Scientist: The target is an acyl-CoA thioesterase: MKKARATFRVRYGETDRMGGVYYANYVAWFEMGRSALMREAGCPYSQLEKDGCILPVVEAYCKYRYPARYDDHLVMETWLTRLSKRDLTFSYRILRDGRVLAEGYTRHIPVDPEGRRICVPSHLFPLLEPYLDISGV

The starting binder is a 79-residue minibinder: DELELIRRLIDEESSALRGLSSEELAEIEKKYGIELDVDELRVRVKAGTKNPELTKAVFRLAFLRFEAERRRRRRRRRR

In silico complex, binder last:
């Protein structure tokens, strides 16, 4: 099973006066991670949306273990834990020097531009399956 | 509409206007499956909506609530 990796530094504007990262920023970092995965897999969101498939988030979860701080060098690991015709779930880890600072998931459903439920396009499965963690099946 | 309600709740939470939105807040948290576990540092949100602006507002409300509850519990422990 393959994981997409992205690296970044925590910006000053992402932190409060005590140097801790606002919790909402971790979810924004999740978006960066899944965007990188989709691009690496050859199905970037921009092309998927041009083809009439939009993947809104319908569930999000974040577990915070240790605080991130200004100028930390972080790694975002992203993979899939569910891939079906009806929905998909991305899972995330945020690491500093190999330590997991936070983890979570987002669940998405496929819709058309009018917001109507559709199936995940079948051509996505061979592109995304390398990122699917099947150990929990 | 519901987006306006959630934006109002965000403003009230940010301004610490306690009590005025308690019942509406509880209904929104139940509707969107907002689960806050401050002791275990976990947040879950089931937005369940096709409206991107509503989804962003729901997520923002959930994290503001989490931050507020953490601050409240820290104050109690220090006292």
């Amino acid at each position: 099973m393959k994981k997409a990796r992205a690296t970044f530094r925590v910006r000053y504007g992402e932190t409060d006066r005590m140097g801790g990262v606002y919790y909402a920023n971790y979810v924004a970092w999740f978006e960066m991670g899944r965007s990188a995965l989709m691009r690496e897999a050859g199905c970037p969101y921009s092309q998927l949306e041009k083809d009439g498939c939009i993947l809104p988030v319908v569930e999000a979860y974040c577990k915070y273990r240790y605080p991130a701080r200004y100028d930390d060098h972080l790694v975002m690991e992203t993979w899939l834990t569910r891939l079906s015709k009806r929905d998909l779930t991305f899972s995330y880890r945020i690491l500093r020097d190999g330590r997991v600072l936070a983890e979570g998931y987002t669940r998405h459903i496929p819709v058309d531009p009018e917001g109507r439920r559709i199936c995940v396009p079948s051509h996505l499965f061979p592109l995304l399956e390398p990122y699917l963690d099947i150990s929990g099946v | 509409d519901e987006l306006e309600l959630i934006r109002r709740l965000i403003d009230e939470e940010s301004s610490a206007l306690r009590g005025l939105s308690s019942e509406e807040l509880a209904e929104i948290e139940k509707k969107y499956g907002i689960e806050l576990d401050v002791d275990e540092l976990r947040v879950r949100v089931k937005a369940g909506t096709k409206n991107p602006e509503l989804t962003k507002a729901v997520f923002r409300l959930a994290f503001l609530r989490f931050e507020a509850e953490r601050r409240r519990r820290r104050r109690r422990r220090r006292r």

Where do they meet?

Colleague: All structures and outcomes here are computed predictions, untested by experiment. The binder's second strand pairs with the target strand at A60, C62 and Y64. The binder's third helix lies against target Y23, A24 and V27.

Scientist: What does the binder mutation L41G do?

Colleague: It is predicted to strengthen binding and becomes the current lead. Glycine gives up leucine's packing against target Y64 but keeps the backbone pairing, while binder R42 gains a hydrogen bond to target Y61. The leucine side chain appears dispensable.

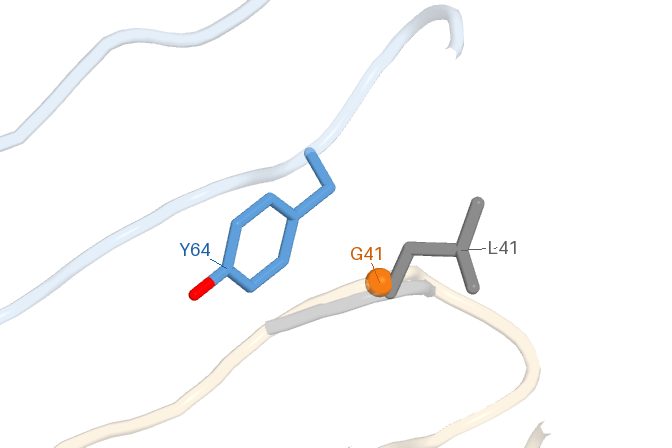
L41G near target Y64, with the old side chain gray, the new one orange and target residues blue. Only one of the repeated predictions is pictured each time, with dashes for its possible hydrogen bonds; the text counts only contacts that most of the models share.

Scientist: And R42E+V43A+F66R+R70Y?

Colleague: That underperforms in silico, with no reliable placement on the target. Binder F66 lay against target Y23 and Y64, and binder R70 hydrogen-bonded to that tyrosine 23. Putting a charge between aromatic rings may be costly, but no mutation is isolated.

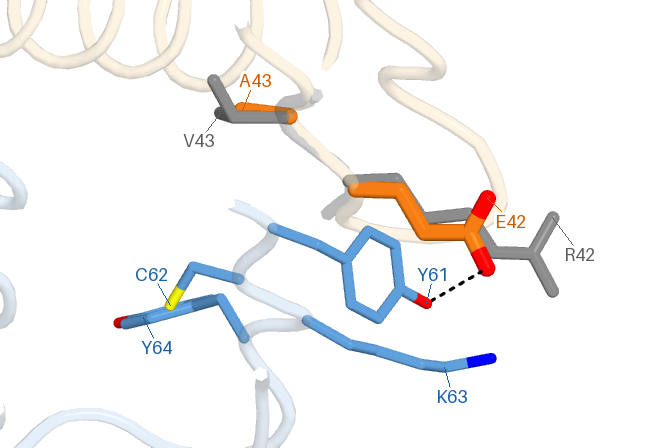
R42E and V43A with target Y61, C62, K63 and Y64.

Scientist: What about R44M+E67P?

Colleague: Predicted binding is far worse, and the docking is uncertain. Methionine cannot reproduce R44's salt bridge to target E59. Proline may distort the third helix where E67 met target Y22 and Y23.

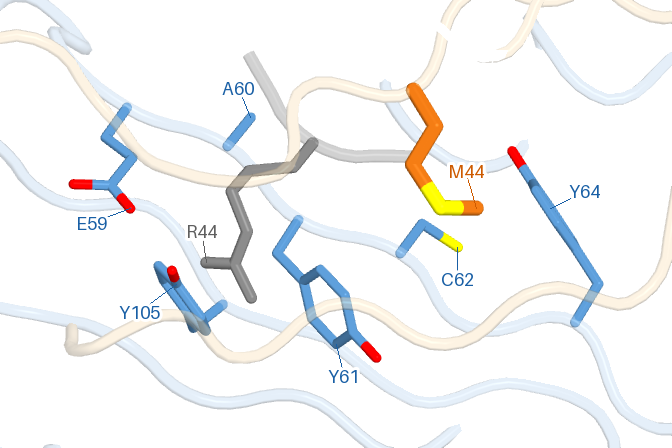
R44M laid onto the earlier pose, near target E59, Y61 and Y105.

Scientist: How does K46I+F59Y+L64E+R70Y fare?

Colleague: It underperforms badly in silico, without a dependable pose. Binder F59 touched nonpolar target V57 and A60, where a hydroxyl may fit poorly. The lysine beside target E59 and the arginine bonded to target Y23 also go, so the cause is unresolved.

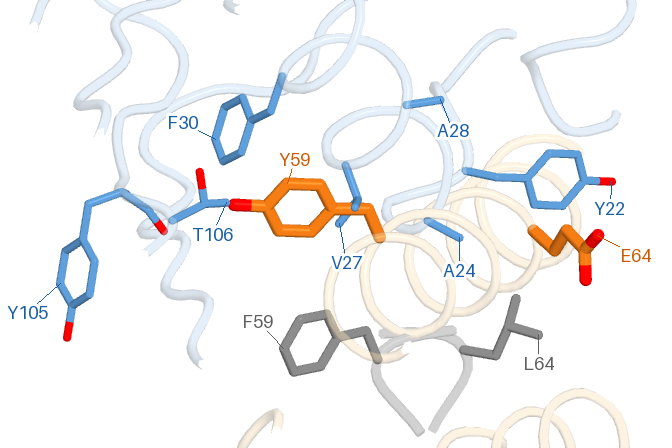
F59Y and L64E laid onto the earlier pose, near target A24, V27 and F30.

Scientist: Suppose we take R42L+R44K?

Colleague: The pair is predicted to weaken binding. Leucine still rests against target Y61 and K63 but loses the hydrogen bond to Y61. Lysine keeps the salt bridge to target E59, yet drops arginine's contacts with target Y61 and Y105. Charge alone may not replace arginine's broad, flat tip.

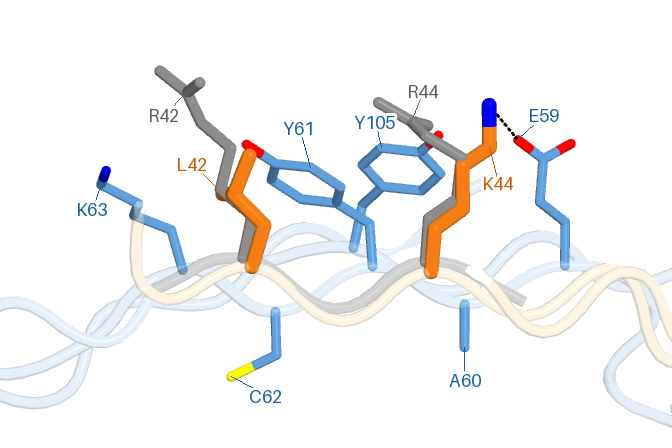
R42L and R44K with target E59, Y61, K63 and Y105.

Scientist: What happens with R44L+K46L+G48A+T55I?

Colleague: It is predicted to bind much worse, and no trustworthy complex emerges. Both positive side chains beside target E59 become leucines, plausibly leaving that acid without a partner. Binder G48 and T55 only grazed target V58 and V57, respectively.

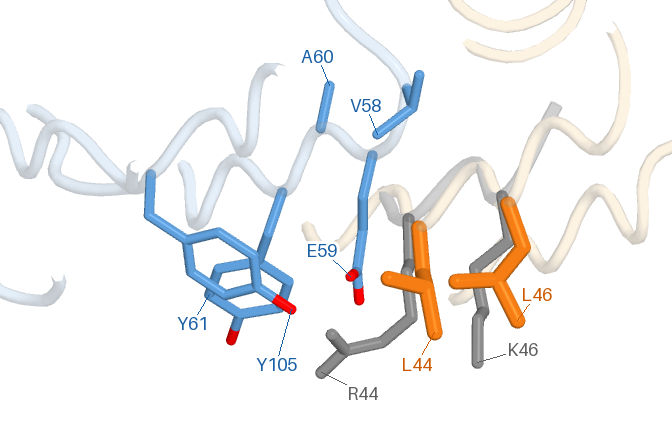
R44L and K46L near target V58, E59, Y61 and Y105.

Scientist: And R42E+K46A+F66L+E67Q?

Colleague: The set is predicted to weaken binding sharply, and its placement is unreliable. The original residues touched target Y61, K63 and E59 along the strand, and target Y22, Y23 and Y64 from the helix. Those contacts don't reveal which change matters.

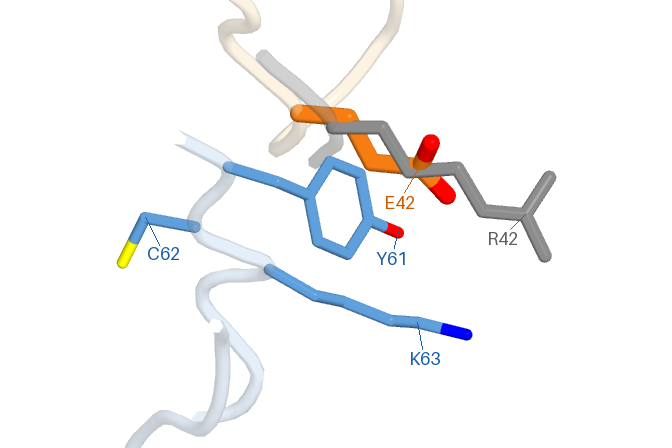
R42E with target Y61, C62 and K63.

Scientist: What about R42E+T55F+F63L+E67Q?

Colleague: This outperforms the current lead in silico and replaces it. Binder R42 sat beside the like charge of target K63, whereas glutamate forms a salt bridge there. Binder T55 hardly reached the target, but phenylalanine covers target V57 through A60. Binder L63 meets target Y23, A24 and Y64, trading away phenylalanine's contacts with target V27 and C62. Binder Q67 keeps glutamate's contacts.

Charge matching and added nonpolar coverage are plausible reasons. R42E and E67Q also appeared in a losing set, so the accompanying mutations matter.

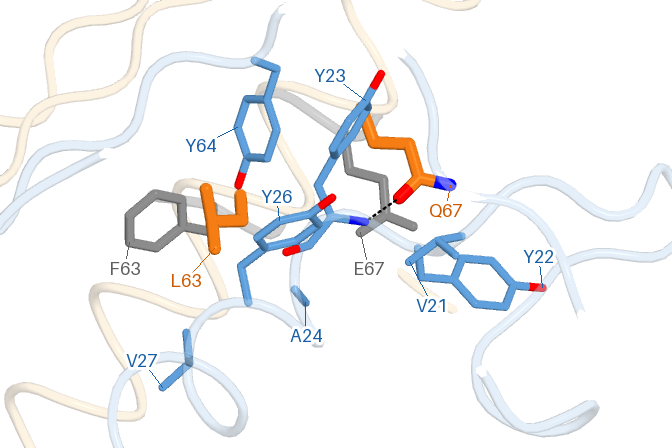
F63L and E67Q with target Y22, Y23, A24, V27 and Y64.

Scientist: How does V43A+F66L do on that background?

Colleague: It is predicted to bind better, and both mutations are carried forward. Alanine keeps the backbone pairing with target C62, and leucine still touches target Y23 and Y64. Binder R60 now reaches target A24, and binder Q67 bonds to the backbone of target V21. Smaller side chains may let the helix settle more snugly.

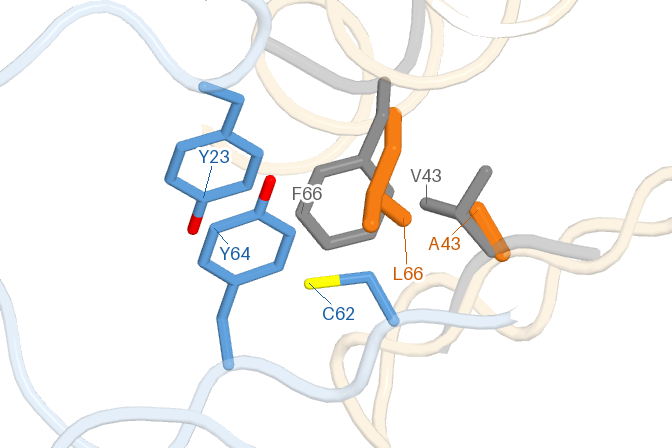
V43A and F66L with target Y23, C62 and Y64.

Scientist: And I6V+L17R+A68Q?

Colleague: The trio outperforms in silico and becomes the current lead. None of these positions touches the target consistently, before or after, and binder L64 loses a contact with target A24. The contacts don't explain the gain.

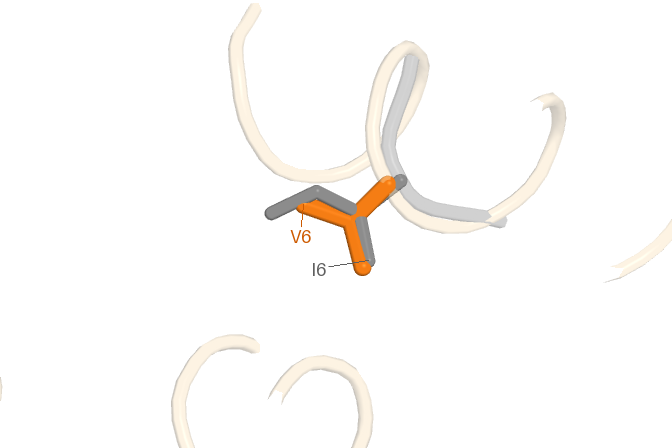
I6V, with no target residue close enough to draw.

Scientist: What does A43M+K50L do?

Colleague: Predicted binding weakens. Methionine adds side-chain contact with target C62. Leucine touches target I109 and V111 but loses lysine's hydrogen bond to the backbone of target G115. That loss or crowding at position 43 could outweigh the extra nonpolar contact.

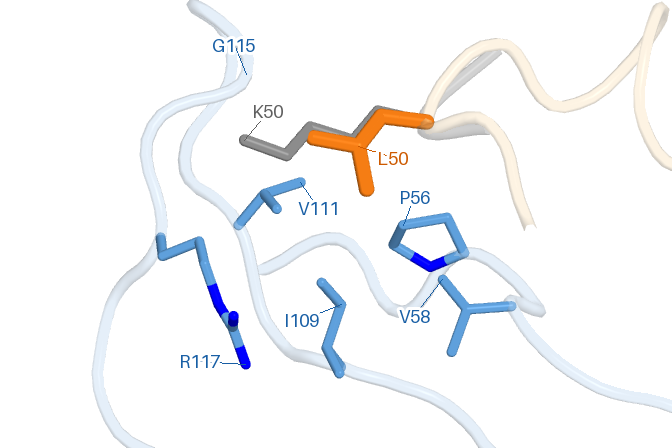
K50L with target I109, V111, G115 and R117.

Scientist: What about E12A+S14R+K46A?

Colleague: It ties in silico, so the current lead stays. Binder positions 12 and 14 make no lasting target contact, and position 46 only brushes target V58 and E59 either way. That lysine seems to contribute little here.

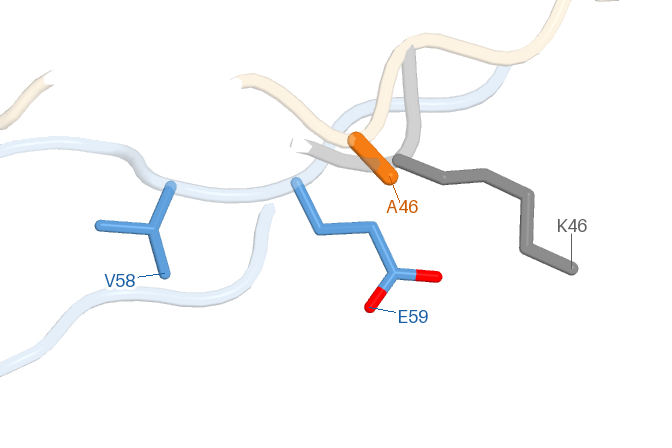
K46A beside target V58 and E59.

Scientist: And E40D+V45I+L63Q?

Colleague: This trial underperforms in silico. The shorter aspartate keeps a backbone hydrogen bond to target K63 but loses the salt bridge. Isoleucine preserves the pairing with target A60. Glutamine retains leucine's contacts, reaches target C62 and hydrogen-bonds to target Y64, yet burying a polar amide may cost more than it returns.

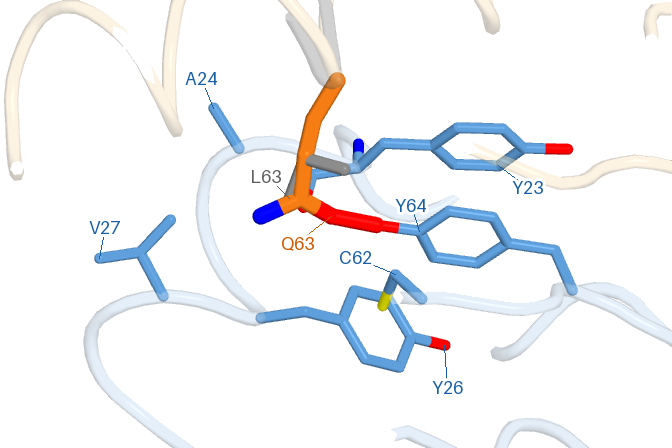
L63Q with target Y23, A24, C62 and Y64.

Scientist: What does E40R do alone?

Colleague: Predicted binding is essentially unchanged, and the mutation isn't kept. Arginine loses both the salt bridge and the backbone bond to target K63, merely skimming it and target Y64. So that bridge looks expendable, and its loss probably doesn't explain the previous trial.

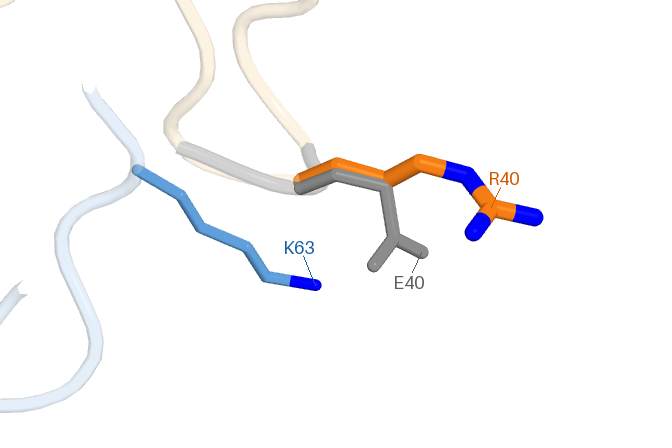
E40R beside target K63.

Scientist: How about E40K+G41A+K50V?

Colleague: That is predicted to bind far worse, with no credible pose. Since position 40 tolerates arginine, suspicion falls more on the other two. Alanine adds a methyl group where glycine pairs with target Y64, and valine cannot make lysine's bond to target G115.

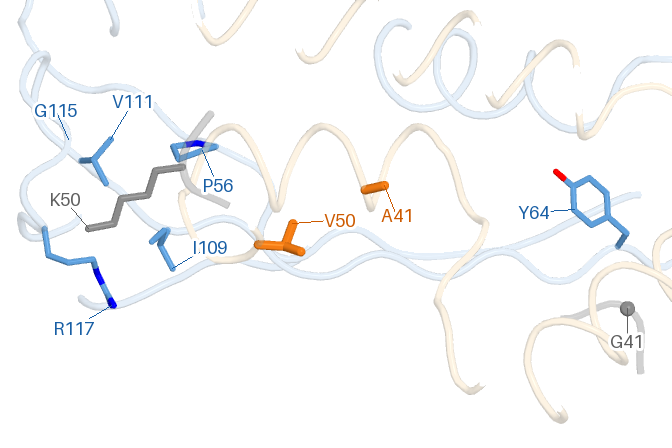
G41A and K50V laid onto the earlier pose, near target Y64, V111 and G115.

Scientist: And S14R+S21H+E40R?

Colleague: It comes out level in silico and isn't adopted. Binder R14 just reaches target Y22, while binder position 21 stays clear. Binder R40 swaps the salt bridge for a like charge near target K63 without evident penalty, again suggesting a tolerant position.

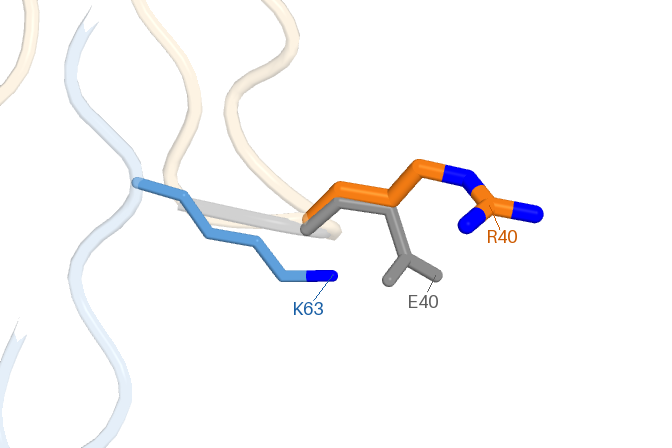
E40R next to target K63.

Scientist: Which design is best overall?

Colleague: The current lead, carrying I6V+L17R+L41G+R42E+V43A+T55F+F63L+F66L+E67Q+A68Q. It is predicted to bind far better than the start, with a confidently modelled interface.

Its sequence is: DELELVRRLIDEESSARRGLSSEELAEIEKKYGIELDVDEGEARVKAGTKNPELFKAVFRLALLRLQQERRRRRRRRRR

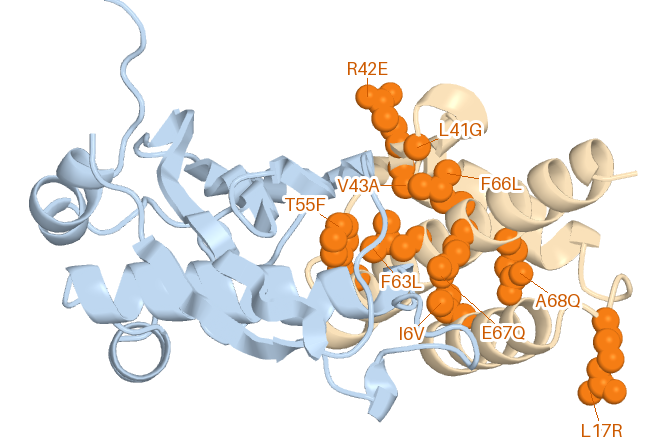
The final complex, with the target pale blue, the binder pale orange and side chains that differ from the start as orange spheres.

Scientist: So what does this target want from a binder?

Colleague: The predictions favor a strand whose positions 41, 43 and 45 pair through the backbone with target Y64, C62 and A60. Glycine suits 41, and alanine suits 43. They also favor binder E42 facing target K63, binder R44 lying against target Y61, and binder K50 reaching the backbone of target G115.

On the helix, they favor phenylalanines at 55 and 59, covering target V57 through A60, V27 and F30, and leucines at 63 and 66 against target Y23 and Y64. Polar groups fit beyond that patch: binder Q67 bonds to the backbone of target V21 and Y23, binder R70 bonds to target Y23, and binder R71 forms a salt bridge with target D16.

Positions 40 and 46 look tolerant. The predictions argue against replacing binder R44, K50 or R70, putting proline in the helix, or making binder positions 59, 63 or 66 more polar. Those warnings all come from combined mutations, so each remains an inference.